A binder for this bacterial HTH arsR-type domain-containing protein has to settle on a surface of mixed chemistry. The site spans helices and strands, and its arginines, lysines and small polar groups are interspersed with aromatic and aliphatic side chains. The problem is to cover the nonpolar patches while finding new partners for the polar groups that lose their water. The starting point is a 76-residue minibinder.

Target sequence: MKNPARAAALFHALADQTRLDILDELRGGECCVCELTDHLQAGQSRLSFHLKVLKDAGVIVDRRDGRWMYYSLNTDVIEELSGLVESFRLQKRSRRAASCG

Starting binder sequence: MDFEIFDIDGNAFQYENEDGEKFVASFMPTEEPDEENSLDGYSVSIFSLATGEEKDYSELSDDQKAIAKYILENYL

Backbone model:
Amino acid sequence: MKNPARAAALFHALADQTRLDILDELRGGECCVCELTDHLQAGQSRLSFHLKVLKDAGVIVDRRDGRWMYYSLNTDVIEELSGLVESFRLQKRSRRAASCG
Amino acid sequence: MDFEIFDIDGNAFQYENEDGEKFVASFMPTEEPDEENSLDGYSVSIFSLATGEEKDYSELSDDQKAIAKYILENYL
């Protein structure tokens, strides 16, 4: 793994049920905070805290349109996360356990 | 009155009170303003990072309402 500190930060940002629910909602396209509060039955400032955590990690991006704020998935970072998980797959070459002694 | 305000996304702001407690204040635009929980066309609530408690505008203390009005006047 080339950057374990960044990988840890990304997984830490995902390690919350509310944040996973937010990401699941955003799979359908960008959402404003009002849509997220309605769909998730959650309070707006609690959601804004979670959105901050996801945004600070780069997992989502925001876009302002007038007075309205919209959030969407950062597809580059989603692909990075996919690659991180894939990097843990067992290699086809077996690795011999070394005798320590 | 000396508290630091961090702009999260232009509609939500993190701030810290004089005791070092951190909060997120959210200002969501609303087409159906509720005088009880709306301030100048925004639905307002504050989330405490320390306790996990969330209060709508009508539940805010006078100090929290003053902070919300200050943020609205200076950042929104």
């Amino acid at each position: 793994m080339k950057n374990p500190a960044r990988a840890a930060a990304l997984f830490h940002a995902l390690a919350d049920q509310t944040r996973l629910d937010i990401l699941d909602e955003l799979r359908g396209g960008e959402c404003c905070v009002c849509e997220l509060t309605d769909h998730l039955q959650a309070g707006q400032s609690r959601l804004s805290f979670h959105l901050k955590v996801l945004k600070d990690a780069g997992v989502i991006v925001d876009r302002r349109d007038g007075r309205w704020m919209y959030y969407s998935l950062n597809t580059d970072v989603i692909e990075e996360l996919s690659g991180l998980v894939e990097s843990f797959r067992l290699q086809k070459r077996s690795r011999r356990a070394a005798s320590c002694g | 009155m000396d508290f630091e305000i961090f702009d999260i996304d232009g509609n939500a702001f993190q701030y810290e009170n004089e005791d070092g407690e951190k909060f997120v204040a959210s200002f969501m635009p609303t087409e159906e303003p509720d005088e009880e929980n709306s301030l100048d066309g925004y639905s307002v609530s504050i989330f405490s990072l320390a306790t996990g408690e969330e209060k709508d505008y009508s539940e805010l203390s006078d100090d929290q309402k003053a902070i919300a009005k200050y943020i609205l006047e200076n950042y929104l």

Every structure and outcome described here is computed, and none has been tested by experiment. Each variant carries one swap in the binder and is compared with the parent, the best design up to that point. Target residues are always identified as such, and all others belong to the binder.

## Tyr42→Phe

Tyr42→Phe leaves computed binding essentially unchanged. The tyrosine, on the fourth strand, only grazes target Arg67, and phenylalanine makes no lasting contact. The hydroxyl appears dispensable, and the parent is retained.

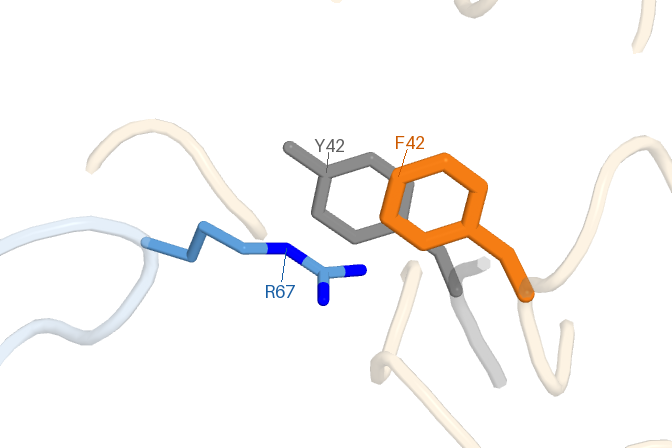
Tyr42→Phe beside target Arg67, with the old side chain in gray, the new one in orange and target residues in blue. Dashes in these pictures mark polar contacts in a single prediction; the text goes by what most predictions agree on, which may be fewer bonds.

## Ile8→Lys

Ile8→Lys is favored by the calculation and becomes the parent. On the first strand, isoleucine lies against target Lys52, and its backbone hydrogen bonds to target Lys55. The new lysine has no stable contact, but its neighbors rearrange. Asp7 forms a salt bridge with target Lys52, while Asp9 gives up its contacts with target Arg64, Met69 and Tyr71 to rest against target Lys52 and Lys55. The benefit is probably indirect, with the strand's acidic residues better placed beside the target's lysines.

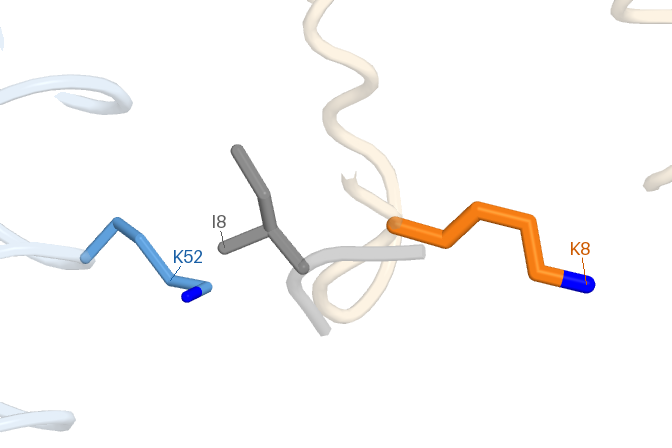
Ile8→Lys, shown with target Lys52.

## Asp40→Trp

The calculation is indifferent to Asp40→Trp. This loop aspartate sits at the fringe of target Arg67, and tryptophan finds no steady partner. A large ring seems to offer nothing where it has no surface to cover, and the swap is not kept.

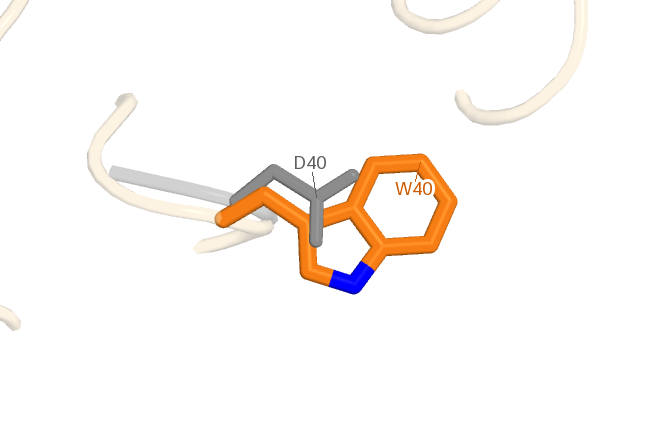
Asp40→Trp, with no target residue near enough to be drawn.

## Glu54→Met

With Glu54→Met, computed binding goes down sharply, and the binder can no longer be placed with confidence. From the fifth strand, glutamate touches target Gly43 and hydrogen bonds to the backbone of target Gln44, Ser45 and Arg46, as well as the side chain of target Ser45. These residues begin a helix, where unpaired backbone NH groups welcome a carboxylate. Methionine has similar reach but presumably cannot supply this cap.

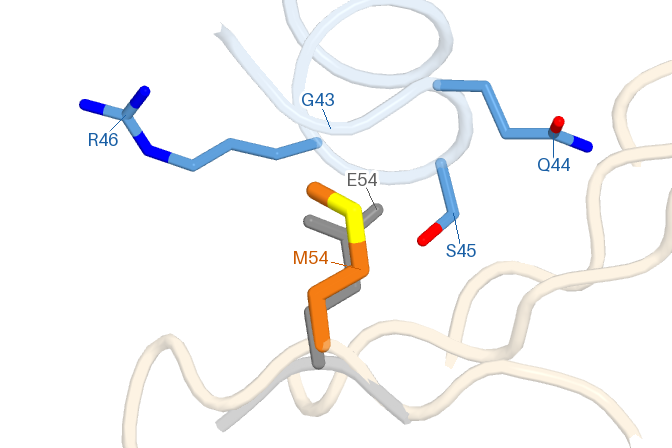
Gly43, Gln44, Ser45 and Arg46 of the target around Glu54→Met, with the variant laid onto the parent's pose.

## Gly10→Leu

Gly10→Leu is strongly disfavored by the calculation. The loop glycine makes only glancing contact with target Arg64 and Met69, yet the leucine variant yields no reliable model of the complex. There may be no room for a side chain here, or the loop may need a backbone conformation that glycine adopts most easily.

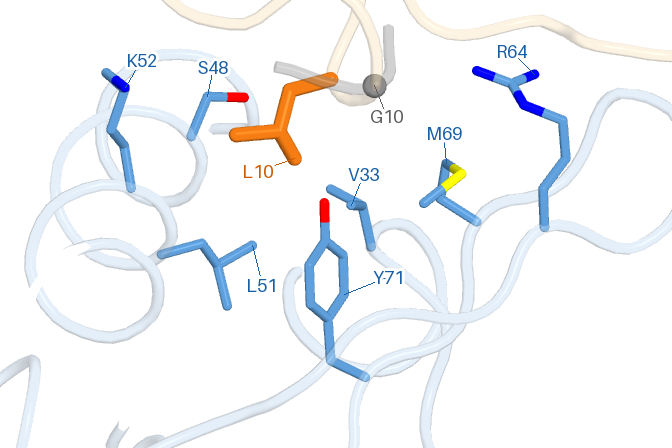
Gly10→Leu among target residues including Lys52, Arg64, Met69 and Tyr71.

## Ser45→Leu

Computed binding drops steeply with Ser45→Leu, on the binder's fourth strand. The serine lies against target Gln44 and hydrogen bonds to the backbone and side chain of target Ser45. Leucine keeps only the contact with target Gln44. Nearby, Ser26 and Ser43 lose hydrogen bonds to target Ser48 and Gln44, respectively, and Met28 leaves target Val33. A bulky nonpolar group likely disrupts a closely fitted polar network.

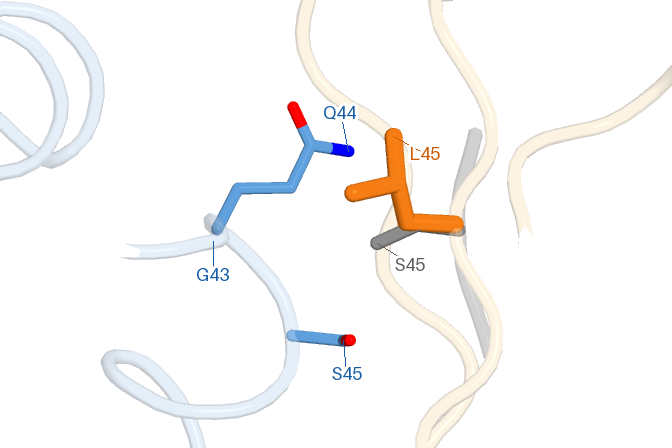
The binder's Ser45→Leu swap, facing target Gly43, Gln44 and Ser45.

## Pro29→Ile

Pro29→Ile is disfavored by the calculation. Both residues, on the third strand, rest against target Arg67 and Trp68. With isoleucine, however, the Gly41 backbone loses its hydrogen bond to target Arg67, and Phe47 parts from target Phe49. Nonpolar character alone is apparently insufficient, and proline's compact, rigid ring may help position the surrounding chain.

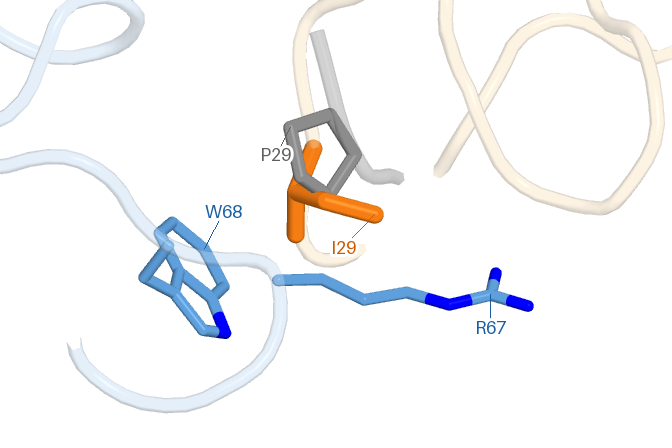
Pro29→Ile next to target Arg67 and Trp68.

## Asn11→Tyr

Asn11→Tyr sends computed binding down. The loop asparagine hydrogen bonds to target Arg64 and to the backbone of target Arg67. Tyrosine preserves these interactions and adds packing against target Arg67 and Met69, while Val24 gains contact with target Ser45. The contacts do not account for the decline.

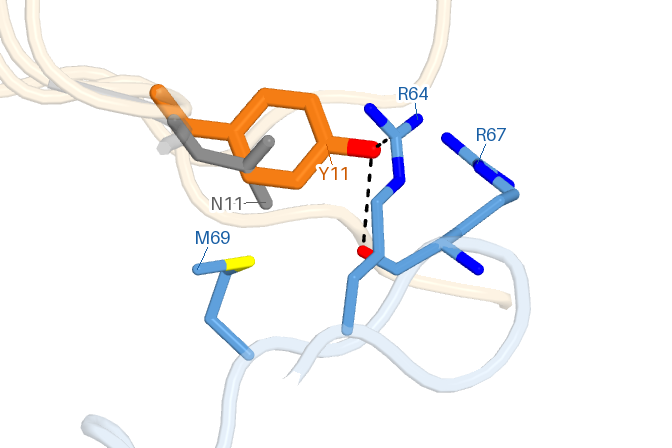
Asn11→Tyr with target Arg64, Arg67 and Met69.

## Ser43→His

Ser43→His makes no appreciable difference to computed binding. Like serine, histidine on the fourth strand hydrogen bonds to target Gln44 through both backbone and side chain. Its ring adds packing there, but the binder's Ser45 loses its bond to the backbone of target Ser45. Gain and loss may cancel, and the parent stands.

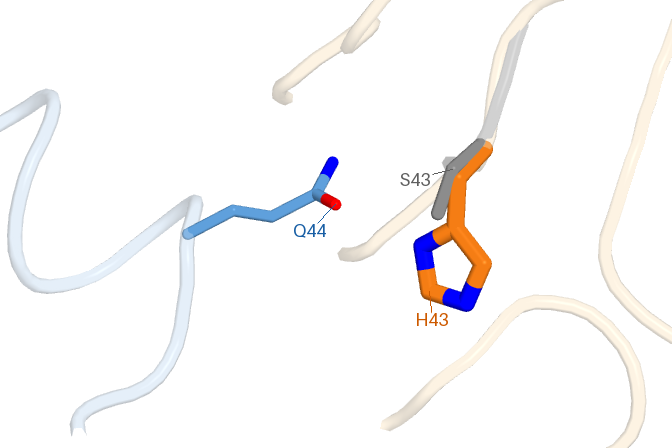
Ser43→His alongside target Gln44.

## Pro29→Glu

The calculation heavily disfavors Pro29→Glu. Glutamate stays against target Arg67 and forms a salt bridge with it, but abandons proline's contact with target Trp68. Asn11 also loses its hydrogen bonds to target Arg64 and Arg67, and Ser26 its bond to target Ser48. As with isoleucine, removing proline disturbs other contacts, and an exposed ion pair is probably poor compensation for this and for uncovering the tryptophan.

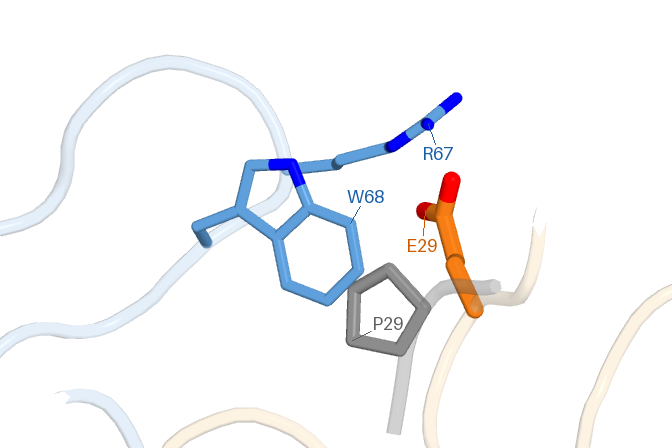
Pro29→Glu, drawn with target Arg67 and Trp68.

## Asp7→Ser

Computed binding holds level with Asp7→Ser, which is not carried forward. On the first strand, the salt bridge to target Lys52 gives way to simple packing against that lysine. Val24 gains contact with target Ser45, and Phe47 loses target Phe49. The salt bridge thus seems optional, and is unlikely to explain the benefit of Lys8 by itself.

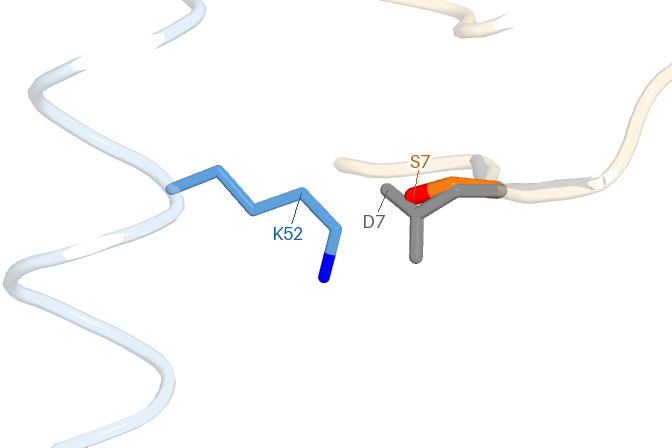
Asp7→Ser near target Lys52.

## Gly41→Asp

With Gly41→Asp, computed binding goes down. The backbone of this loop glycine hydrogen bonds to target Arg67, whereas aspartate merely brushes the arginine despite their opposite charges. Asn11 loses its bond to target Arg64, and Asp7 comes close to the like-charged target Asp56. Adding a side chain may pull the loop out of its bonding geometry.

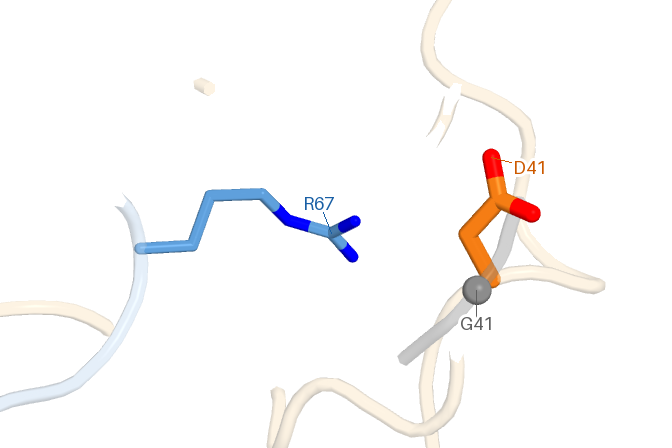
Gly41→Asp beside target Arg67.

## Asn11→Gln

Asn11→Gln is disfavored by the calculation. The longer amide still bonds to the backbone of target Arg67 and now touches target Met69, but it loses target Arg64. That loss cannot be the whole explanation at this position, since tyrosine keeps the bond and is also disfavored. Asparagine's smaller size may simply suit the loop better.

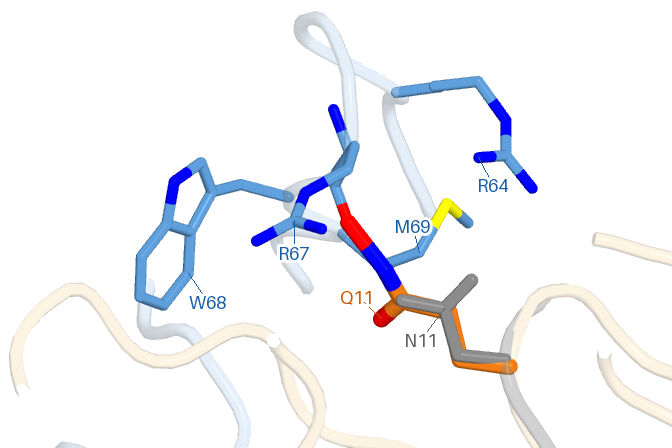
Asn11→Gln with target Arg64, Arg67, Trp68 and Met69.

## Glu54→Ile

Glu54→Ile brings a large fall in computed binding and leaves the binder's placement uncertain. Isoleucine has no side-chain acceptor to replace glutamate's hydrogen bonds to target Gln44, Ser45 and Arg46. A branched and an unbranched nonpolar residue now give the same result, suggesting that the carboxylate is what matters.

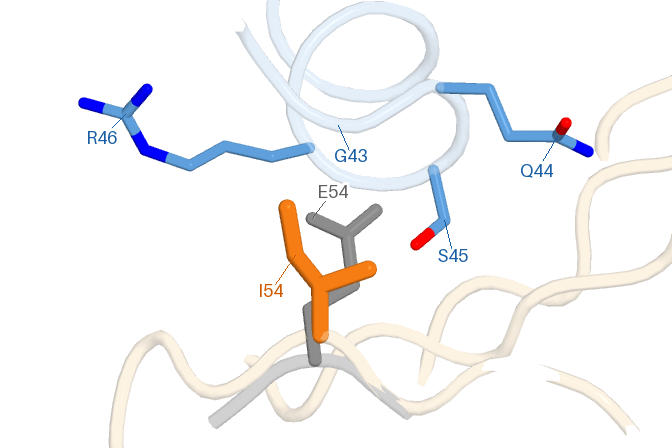
Glu54→Ile laid onto the parent's pose, with target Gly43, Gln44, Ser45 and Arg46.

## Ala25→Val

Computed binding goes up with Ala25→Val, and this variant, which retains Lys8, becomes the parent. Alanine on the third strand has no steady target contact, and valine only skims target Ser45. Around it, Gln14 meets target Phe49, Val24 gains target Ser45, and the Ser26 backbone hydrogen bonds to that same serine. In exchange, Ser26 loses its packing against target Gln44 and its bond to target Ser48, and the binder's Ser45 loses a bond to the target backbone. Valine is well suited to β-strands and may act by adjusting how the sheet sits.

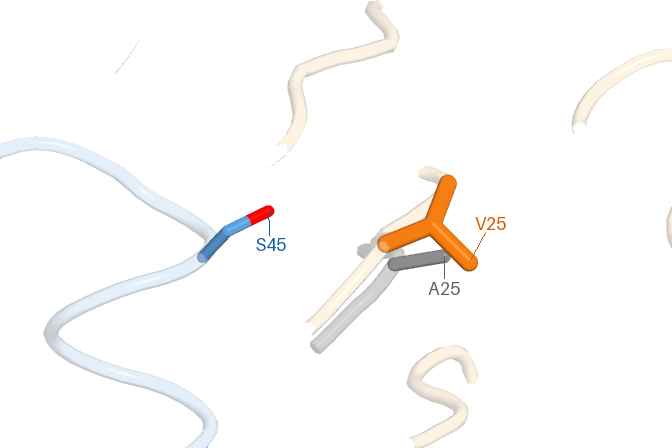
Ala25→Val close to target Ser45.

## Val24→Gly

Val24→Gly is disfavored by a wide margin. This third-strand valine covers target Ser45 and Phe49, while glycine hardly reaches the serine and leaves the ring altogether. Ser26 regains its earlier contacts with target Gln44 and Ser48 but loses its hydrogen bonds to target Ser45. The swap probably both removes nonpolar packing and loosens the strand.

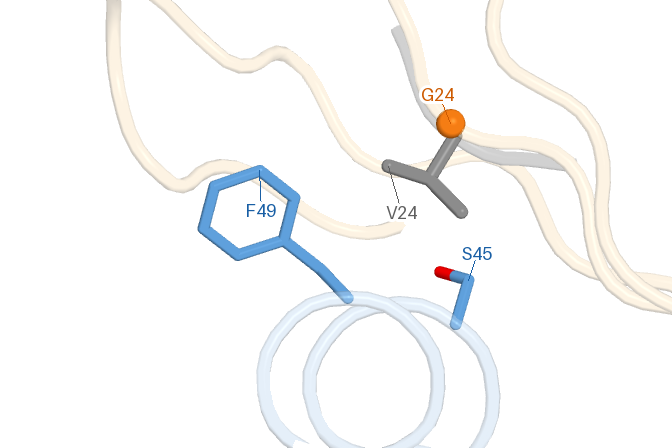
Val24→Gly opposite target Ser45 and Phe49.

## Phe47→Trp

Phe47→Trp is neither favored nor disfavored by the calculation. On the fourth strand, either ring lies against target Ser45 and Arg46, and tryptophan also extends to target Phe49. The position accommodates the larger aromatic without evident gain, so phenylalanine stays.

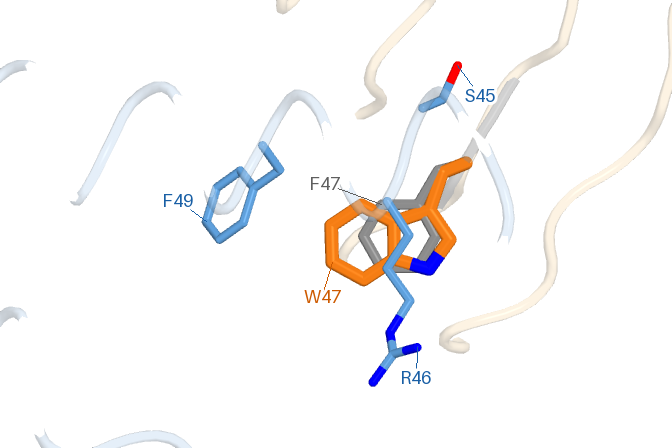
Phe47→Trp with target Ser45, Arg46 and Phe49.

## Glu31→Ala

After Glu31→Ala, computed binding is much as before, and the parent is kept. The loop glutamate has only marginal contact with target Trp68, and alanine has no persistent contact. A backbone hydrogen bond to target Arg67 passes from Gly41 to Asp40, apparently an even exchange.

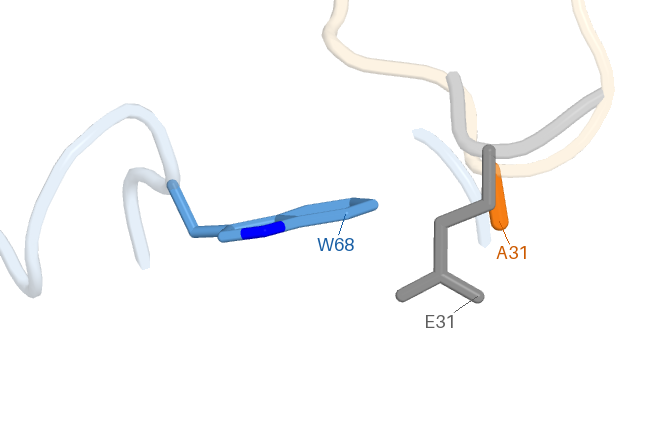
Glu31→Ala near target Trp68.

## The resulting design

The best design combines Ile8→Lys and Ala25→Val. The calculation favors it strongly over the starting binder and models its interface with confidence, although neither new side chain makes substantial contact with the target.

Final binder sequence: MDFEIFDKDGNAFQYENEDGEKFVVSFMPTEEPDEENSLDGYSVSIFSLATGEEKDYSELSDDQKAIAKYILENYL

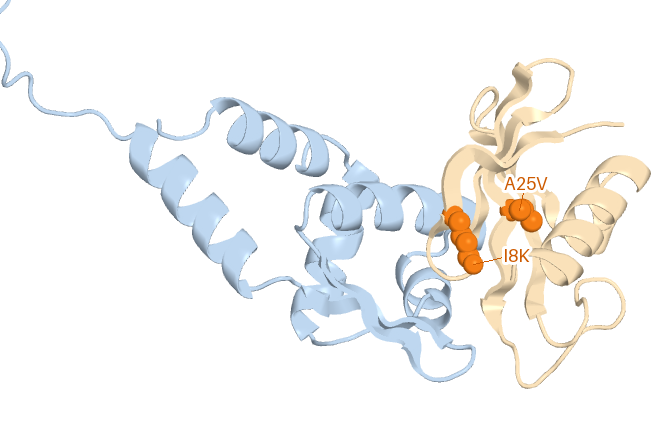
The whole final complex, with the target in pale blue, the binder in pale orange and the side chains that differ from the start as orange spheres.

## What the predictions favor at this site

The predictions favor a binder whose sheet meets the start of the target helix at Gln44, Ser45 and Arg46 with precisely placed polar groups. The binder's Glu54 offers a carboxylate to the exposed backbone, and its Ser45 supplies a small hydroxyl. Ser26 and Ser43 extend this network, with histidine tolerated at 43. Nonpolar contacts flank it, with Val24 and Leu49 against target Phe49, Met28 against target Val33 and Cys34, and phenylalanine or tryptophan at 47 against target Ser45 and Arg46. Leu49, Met28 and Ser26 are never varied, so their roles are inferred from contacts alone.

Near target Arg64, Arg67 and Trp68, the preference is for compact residues, namely Gly10, Asn11, Pro29 and Gly41. Lysine at 8 and valine at 25 are favored, probably for how they position their neighbors, while the swaps tried at 7, 31, 40 and 42 matter little.

The calculation argues against nonpolar replacements at binder positions 45 and 54, added bulk at 10 and 11, and removal of the side chain at 24. It also disfavors trading Pro29 or Gly41 for an acidic residue, even with target Arg67 close by. On this surface, an extra contact or a complementary charge does not by itself improve predicted binding.